The target is the UPF0342 protein KKC1_21480 from Clostridia.

Target sequence: MLPYDKAYELAKALAQSEEYKNYLQAKEKLERDDKNLKMLQEFKRRQLAIQMAELAGQEVDEEQIEQVERLYEIISLNPVINEFLTAEYRFSRMMADIQNIINEAISAWFELEDKNDYIN

Starting nanobody, numbered sequentially like the target: EVQLVESGGGLVQTGGSLRLSCTASGSFFSFLEIGWYRQVPGTQYELVAGILLNGIIEYEDSVKGRFTISRDNAKNTLYLQMNSLKPEDTGMYYCAGLYPGSFSYSWGQGTQVTVSS

Co-folded model of the target and the binder:
């Protein structure tokens, strides 16, 4: 049996999952209001900047972190944004769990490097 | 890349308690969705307890009422207080984090918990 047949079955199961459906519903609600969408996009842009600096081994300015923390506090009080972030996380966790299952099955492939160094 | 280090595991008798700690390096701990996972040899990893950024706490059904998760962002540390331990709780306990929108965990090396009869 080819792995690709199982991958198509997995893709279908993911698309039908409660986690994915909840994500789509939350995304639709978020996109109804440009203010909410722009606030979330600004948070994600700043979060990504910090992640990329950390990945590059650069010091991250404490003021940058505090600004992102304050922005998160504001946006998380918004129930539409909060619902989206929660749904996004839960689907991301499902995907990460699946990746971990695959990685464990083929763990010998990764034994030349530190096991915790997987990047997306 | 965040690095996670677990401690606090050990051998304890049924009914005993342990407190696990997970200390993170890196600047972005406050934005990491983070939790405790465990693996009994020969089984899949399972989420034991997790804390979402919005403060929602999730527990695996068999540990509800016995385990308490908490995080201290000032110390970059995640805790798991484990009370009323049972032999079924035996396993390797891992601290694992997930940045929002990422499909890849950052894992610690694990700390062994063994509960004797």
């Amino acid at each position: 049996m080819l792995p690709y047949d199982k991958a198509y079955e997995l893709a279908k199961a993911l698309a039908q999952s409660e986690e994915y459906k909840n994500y789509l519903q939350a995304k639709e609600k978020l996109e109804r209001d440009d203010k909410n969408l722009k606030m979330l996009q600004e948070f994600k842009r700043r979060q990504l900047a910090i992640q990329m600096a950390e990945l590059a081994g650069q010091e991250v300015d404490e003021e940058q972190i505090e600004q992102v923390e304050r922005l998160y506090e504001i946006i998380s009080l918004n129930p539409v944004i909060n619902e989206f972030l929660t749904a996004e996380y839960r689907f991301s966790r499902m995907m990460a769990d699946i990746q971990n299952i695959i990685n464990e099955a083929i763990s010998a492939w990764f034994e030349l490097e530190d096991k915790n160094d997987y990047i997306n | 890349e965040v690095q996670l280090v677990e401690s606090g595991g050990g051998l304890v008798q049924t009914g005993g308690s342990l407190r696990l700690s997970c200390t993170a390096s890196g600047s972005f701990f406050s934005f990491l969705e983070i939790g405790w996972y465990r693996q009994v040899p020969g089984t899949q990893y399972e989420l034991v307890a997790g804390i979402l950024l919005n403060g929602i706490i999730e527990y695996e059904d068999s540990v509800k009422g016995r385990f308490t998760i908490s995080r201290d962002n000032a110390k970059n540390t995640l805790y798991l207080q484990m009370n009323s331990l049972k032999p079924e709780d035996t396993g390797m306990y891992y601290c694992a984090g997930l940045y929002p929108g990422s499909f890849s965990y950052s894992w610690g090396q694990g700390t062994q918990v063994t509960v004797s009869s």

All structures and binding effects here are computed predictions, with no experimental measurements behind them.

## Round 1: Y99L

Problem: The binder's Tyr99, in the CDR3 loop, rests against target Gln51. What does Y99L do?

Solution: Predicted binding is about the same, so the starting design remains the running best. Leu99 still meets Gln51, which suggests that this contact needs neither an aromatic ring nor a hydroxyl group.

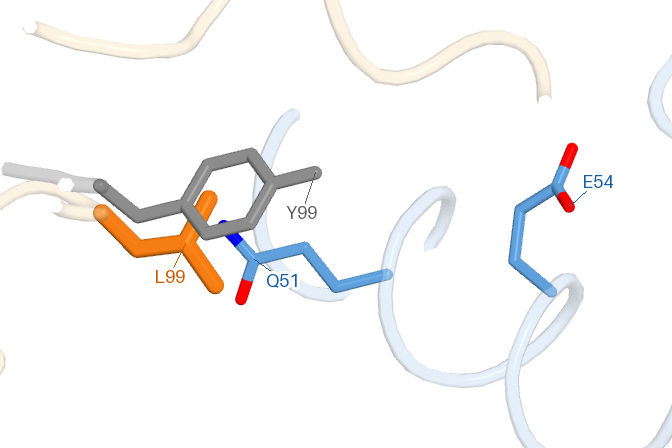
Y99L beside target Gln51 and Glu54, with the old side chain gray, the new one orange and target residues blue. Dashes in these pictures mark polar contacts in a single prediction; the text counts only contacts that most of the models share.

## Round 2: F28S+P100L

Problem: Phe28 in CDR1 lies against target Ile50 and Gln51, while Pro100 in CDR3 only grazes target Lys44, Gln47 and Glu88. How does F28S+P100L fare?

Solution: The modelled interaction holds steady, and neither mutation is kept. Ser28 hydrogen-bonds to target Glu54 through both backbone and side chain, and Leu100 reaches target Phe43. These contacts may offset the lost ring.

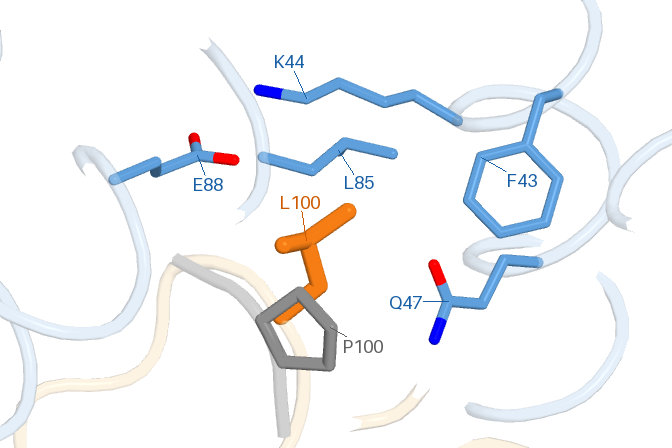
P100L near target Phe43, Lys44, Gln47 and Glu88.

## Round 3: F28S+S104M

Problem: F28S again removes the ring from target Ile50 and Gln51. What if it comes with S104M, at a CDR3 serine that brushes target Ala96?

Solution: The pair is predicted to bind about as tightly as the running best, which stays. Ser28 again bonds to target Glu54, and Met104 hardly engages Ala96. Polar contacts seem able to replace packing at position 28 in this background.

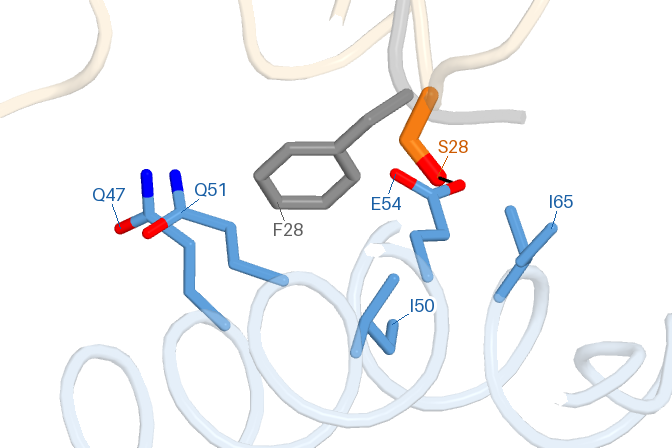
F28S with target Ile50, Gln51 and Glu54.

## Round 4: F31G

Problem: Phe31 in CDR1 sits against target Ile65, Val68 and Glu69. What follows from F31G?

Solution: The mutation is predicted to weaken binding and is dropped. The variant cannot be placed reliably on the target, so its contacts are unknown. Glycine probably leaves a largely nonpolar patch uncovered and makes the loop more flexible.

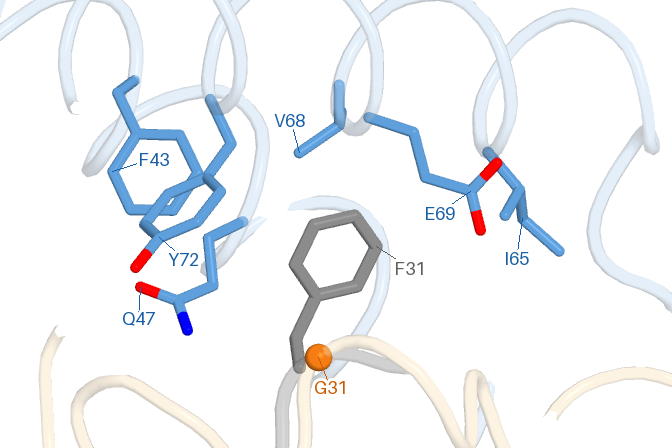
F31G overlaid on the earlier design's pose, near target Ile65, Val68 and Glu69.

## Round 5: S27I+L53G

Problem: The backbone of Ser27 in CDR1 hydrogen-bonds to target Glu54, and Leu53 in CDR2 leans on target Tyr72. How does the complex respond to S27I+L53G?

Solution: The modelled interaction gets much weaker, and the pair is discarded. No trustworthy bound structure emerges. Lost packing at 53 or crowding at 27 could be responsible, but the two cannot be separated.

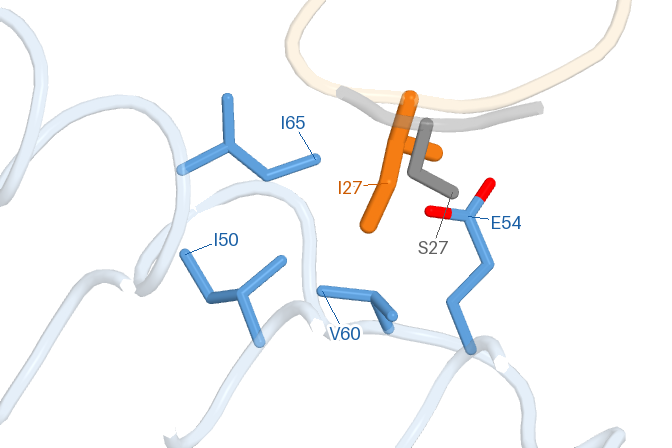
S27I overlaid on the earlier design's pose, near target Ile50, Glu54 and Ile65.

## Round 6: F28L+L53P

Problem: The binder's Phe28 covers target Ile50 and Gln51, and its Leu53 contacts target Tyr72. What comes of F28L+L53P?

Solution: This variant is a better predicted binder and becomes the running best. Leu28 keeps both partners and adds target Gln47, while Pro53 touches target Tyr89 as well as Tyr72.

Elsewhere, binder Phe31 gains packing with Tyr72 and a backbone hydrogen bond to Tyr89, and binder Glu33 meets target Arg93. Binder Ser30 loses its hydrogen bond to target Glu69, and binder Leu98 leaves target Tyr89 and Ser92. A smaller residue at 28 and a stiffer CDR2 may let the loops settle differently, though neither mutation can be credited alone.

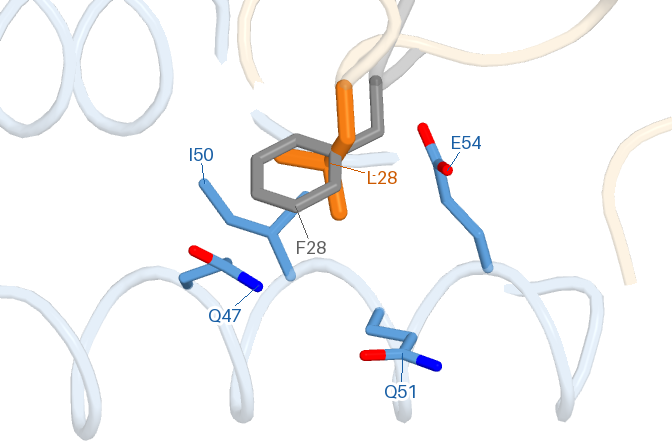
F28L among target Gln47, Ile50, Gln51 and Glu54.

## Round 7: P100A

Problem: In the running best, Pro100 of CDR3 presses against target Gln47 and Tyr89. What is the effect of P100A?

Solution: It is predicted to strengthen binding and is carried forward. Ala100 lies against target Glu88 and Tyr89, and binder Leu98 regains target Ser92. Removing proline's backbone constraint probably lets CDR3 fit this helix more closely.

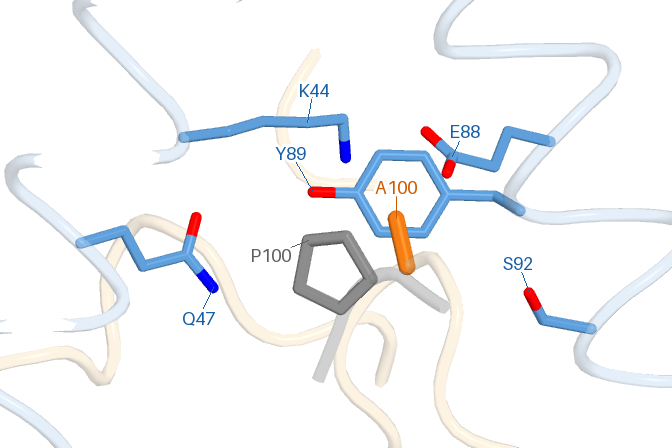
P100A near target Gln47, Glu88, Tyr89 and Ser92.

## Round 8: S104R

Problem: Ser104 in CDR3 makes only glancing contact with target Ala96. What happens with S104R?

Solution: Predicted affinity is essentially unchanged, so serine stays. Arg104 is just as marginal to Ala96, suggesting that this position points away from useful partners.

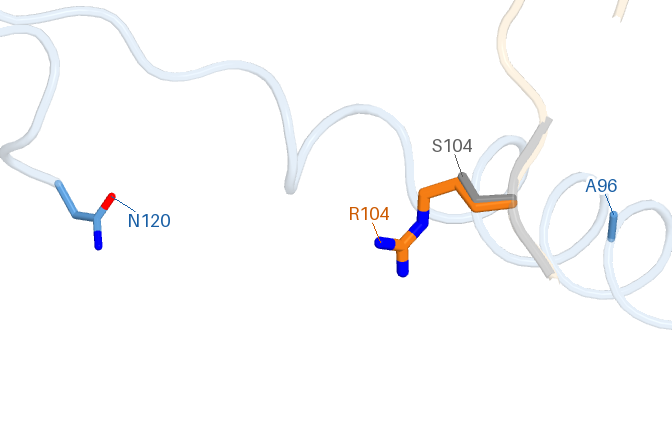
S104R with target Ala96 and Asn120.

## Round 9: L28I

Problem: The binder's Leu28 now rests on target Ile50 and Gln51. How does L28I, a swap for its isomer, compare?

Solution: The variant is predicted to bind far more weakly and is rejected. Ile28 keeps the same partners, while binder Glu33 loses its packing with target Arg93 and binder Ser30 regains a hydrogen bond to target Glu69. These shifts do not explain so large a loss. Isoleucine branches next to the backbone, which may strain CDR1.

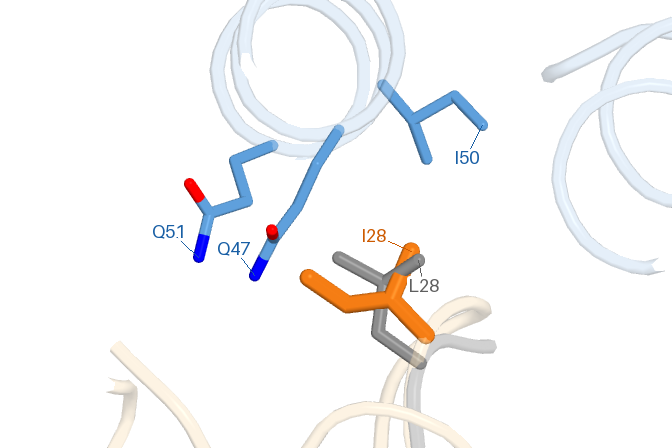
L28I beside target Gln47, Ile50 and Gln51.

## Round 10: F31S+Y105I

Problem: The binder's Phe31 nestles among target Phe43, Gln47, Val68, Glu69 and Tyr72, with a backbone hydrogen bond to Tyr89. Tyr105 in CDR3 covers target Ala96 and Asp97, hydrogen-bonding to the latter. What does F31S+Y105I do?

Solution: The pair is predicted to destabilize the complex greatly and is left behind. Ser31 bonds to Gln47 and touches Tyr72, while Ile105 retains only Ala96. Binder Leu28 and Ser30 gain some packing, but binder Tyr99 loses target Gln51. Both rings plausibly matter, and round 4 independently supports Phe31.

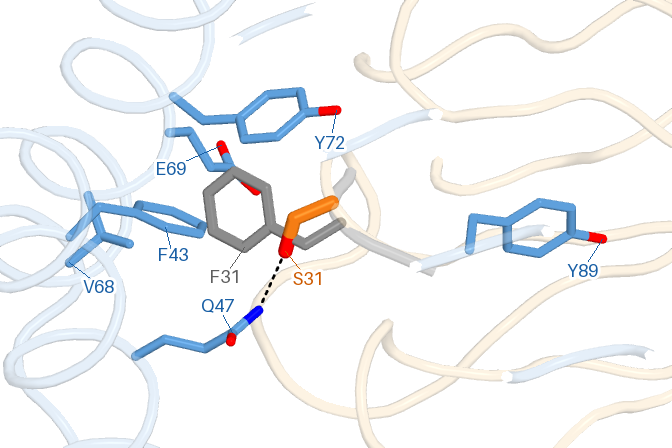
F31S among target Phe43, Gln47, Val68, Glu69, Tyr72 and Tyr89.

## Round 11: S27K

Problem: Ser27 in CDR1 bonds to target Glu54 through backbone and side chain, and touches target Ile65. Where does S27K lead?

Solution: The modelled interaction stays level, and the running best stands. Lys27 keeps the backbone bond, lies along Glu54 and Ile65, and forms a salt bridge with target Glu62. That bridge may merely repay the loss of serine's side-chain bond.

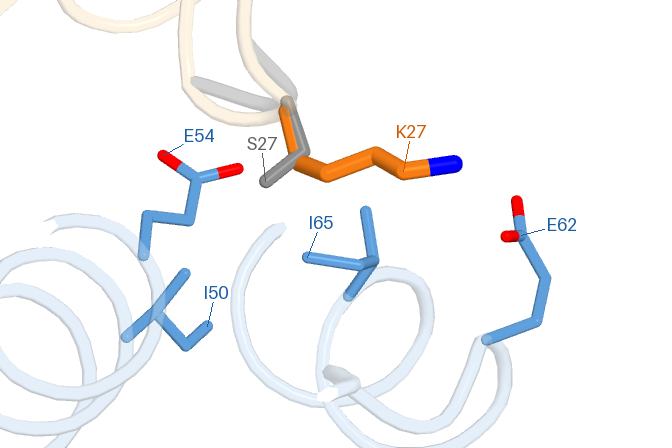
S27K near target Glu54, Glu62 and Ile65.

## Round 12: L28D+F103G

Problem: Leu28 in CDR1 contacts target Ile50 and Gln51, and Phe103 in CDR3 lies over target Ser92 and Met95. How does L28D+F103G turn out?

Solution: It is a far poorer predicted binder and is not kept. Its placement is too uncertain to assign contacts. A charge beside nonpolar Ile50 and the loss of a ring over Met95 could each be costly.

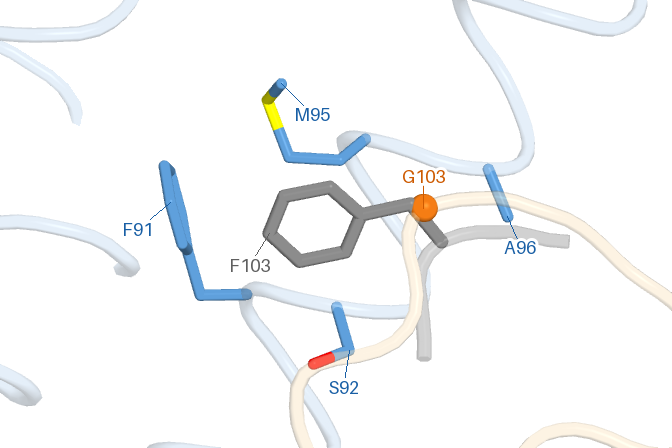
F103G with target Phe91, Ser92, Met95 and Ala96.

## Round 13: S30K+S102Y

Problem: Ser30 in CDR1 skims target Glu69, and Ser102 in CDR3 scarcely reaches target Ser92. What results from S30K+S102Y?

Solution: Predicted binding hardly moves, so both serines remain. Lys30 lies against Glu69 and forms a salt bridge with target Glu73, while Tyr102 hydrogen-bonds to target Gln51. Such polar contacts may gain little because they replace interactions with water.

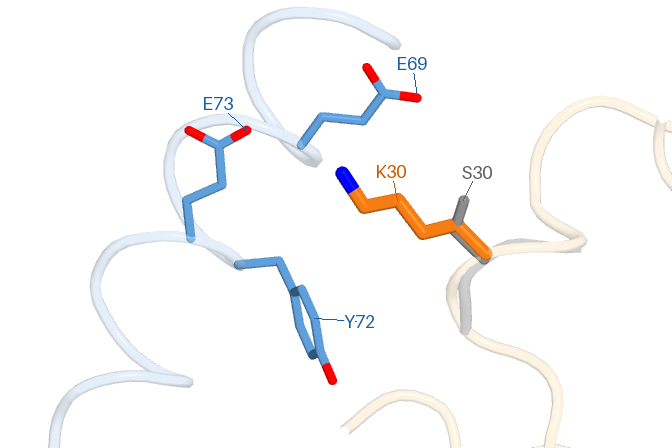
S30K beside target Glu69, Tyr72 and Glu73.

## Round 14: E58R+G101L

Problem: Glu58 in CDR2 forms salt bridges with target Arg90 and Arg93. The backbone of Gly101 in CDR3 bonds to target Ser92. What does E58R+G101L bring?

Solution: The modelled interaction gets weaker, and both mutations are dropped. Arg58 loses the bridges and puts positive charge near Arg93. Leu101 keeps the backbone bond and adds target Glu88, while binder Tyr99 loses target Gln51 and binder Ser30 bonds to target Glu69. Charge reversal is the likeliest cause, though it is not tested alone.

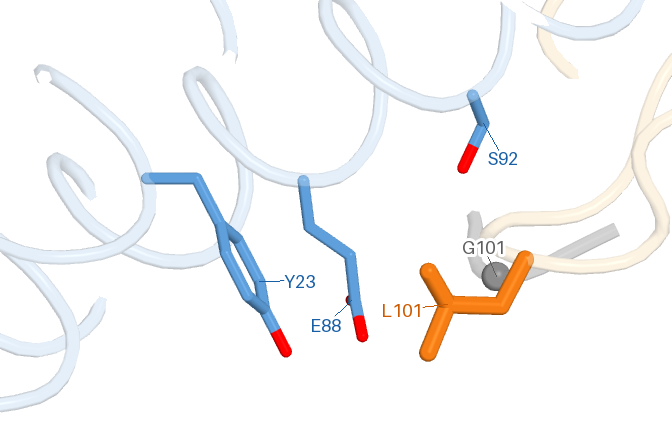
G101L near target Tyr23, Glu88 and Ser92.

## Round 15: L98Y+S104N

Problem: In CDR3, Leu98 fits against target Ser92, Arg93 and Ala96, and the binder's Ser104 grazes Ala96. How does L98Y+S104N perform?

Solution: The pair is predicted to weaken binding sharply and is discarded. Tyr98 contacts target Tyr89, Ser92 and Arg93 and bonds to the Tyr89 backbone, while Asn104 stays peripheral. Binder Glu33 loses its packing with Arg93, and framework Tyr37 loses its hydrogen bond to target Asp97. Since position 104 tolerates other residues, the bulky tyrosine displacing its neighbours is the more plausible cause.

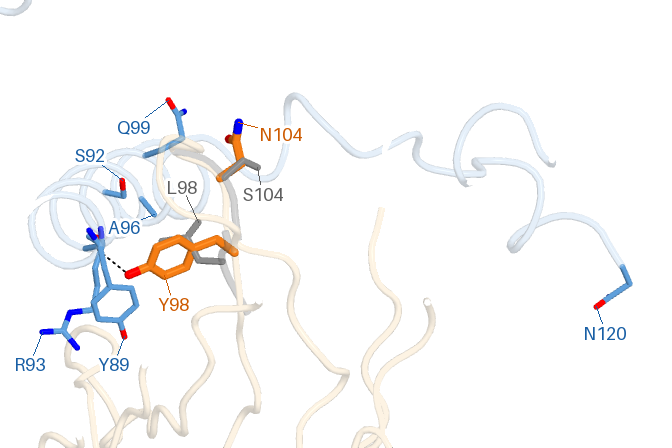
L98Y+S104N with target Tyr89, Ser92, Arg93, Ala96 and Gln99.

## Round 16: L28I+S104N

Problem: Binder Leu28 meets target Ile50 and Gln51, and binder Ser104 brushes target Ala96. What happens with L28I+S104N?

Solution: The variant is predicted to bind much more weakly, leaving the running best in place. Ile28 keeps both partners, and Asn104 only skirts target Ala96 and Gln99. The contacts offer no explanation, but round 9 shows that L28I alone can produce a large predicted loss.

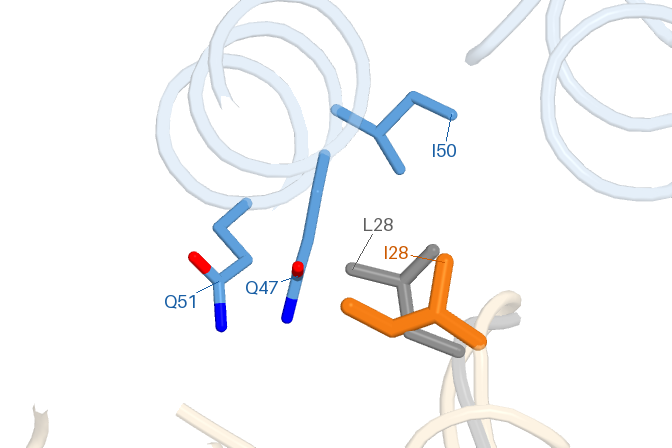
L28I near target Gln47, Ile50 and Gln51.

## Round 17: Y99R+A100P

Problem: Binder Tyr99 touches target Gln51, and its CDR3 neighbour Ala100 meets target Glu88 and Tyr89. What follows from Y99R+A100P?

Solution: The pair is predicted to destabilize the complex severely and is rejected. Arg99 still reaches Gln51, but Pro100 keeps only Tyr89. Undoing round 7 probably accounts for part of the loss, and the new charge at 99 may add to it.

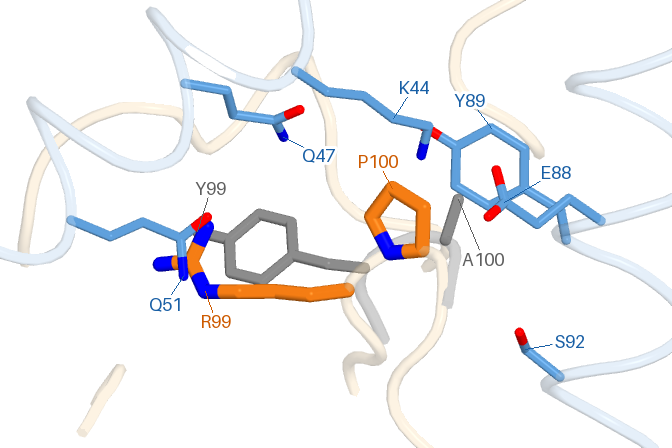
Y99R+A100P among target Gln47, Gln51, Glu88 and Tyr89.

## Round 18: S30R+E33M

Problem: In CDR1, Ser30 lightly touches target Glu69. Binder Glu33 lies against target Tyr89 and Arg93, forming a salt bridge with the latter. How does S30R+E33M fare?

Solution: The modelled interaction gets stronger, and this becomes the running best. Arg30 rests on Glu69, Met33 keeps both packing partners without the salt bridge, and framework Leu47 gains contact with Arg93. Methionine may suit the tyrosine ring and arginine's hydrocarbon stem, while Arg30 brings positive charge to an acidic patch. Their separate shares are unknown.

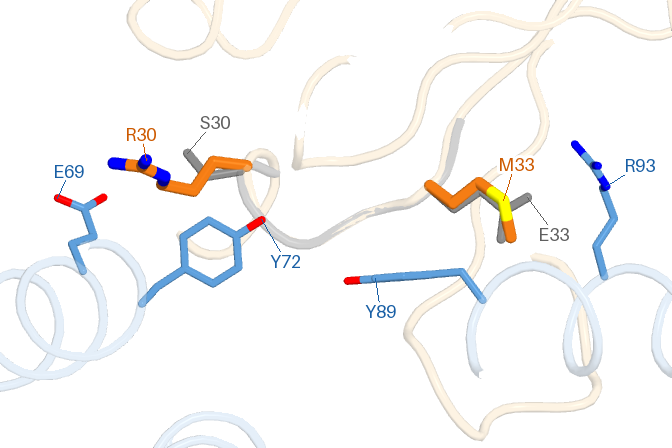
S30R+E33M with target Glu69, Tyr72, Tyr89 and Arg93.

## What the predictions favor

The best design overall carries F28L+S30R+E33M+L53P+P100A and is predicted to bind far more tightly than the start, with a confidently modelled interface.

Final sequence: EVQLVESGGGLVQTGGSLRLSCTASGSLFRFLMIGWYRQVPGTQYELVAGILPNGIIEYEDSVKGRFTISRDNAKNTLYLQMNSLKPEDTGMYYCAGLYAGSFSYSWGQGTQVTVSS

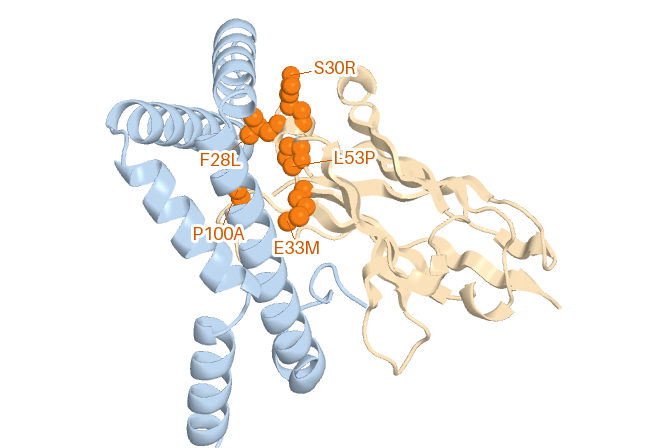
The whole final complex, with the target pale blue, the binder pale orange and side chains that differ from the start as orange spheres.

In CDR1, the predictions favor nonpolar packing: leucine at 28 against target Ile50 and Gln51, and an aromatic ring at 31 among target Phe43, Val68 and Tyr72. Arginine at 30 and methionine at 33 are favored as a pair. In CDR2, proline at 53 is supported alongside Leu28, and an acid at 58 appears to suit target Arg90 and Arg93.

In CDR3, they favor alanine over proline at 100 and, on the evidence of paired mutations, leucine at 98 and rings at 103 and 105, all along the target helix from Glu88 to Asp97. Extra salt bridges from binder positions 27 and 30, or longer side chains at 104, bring no evident predicted gain.

The predictions argue most directly against isoleucine at 28 and glycine at 31. Paired mutations also caution against aspartate at 28, glycine at 53 or 103, positive charge at 58 and added bulk at 98.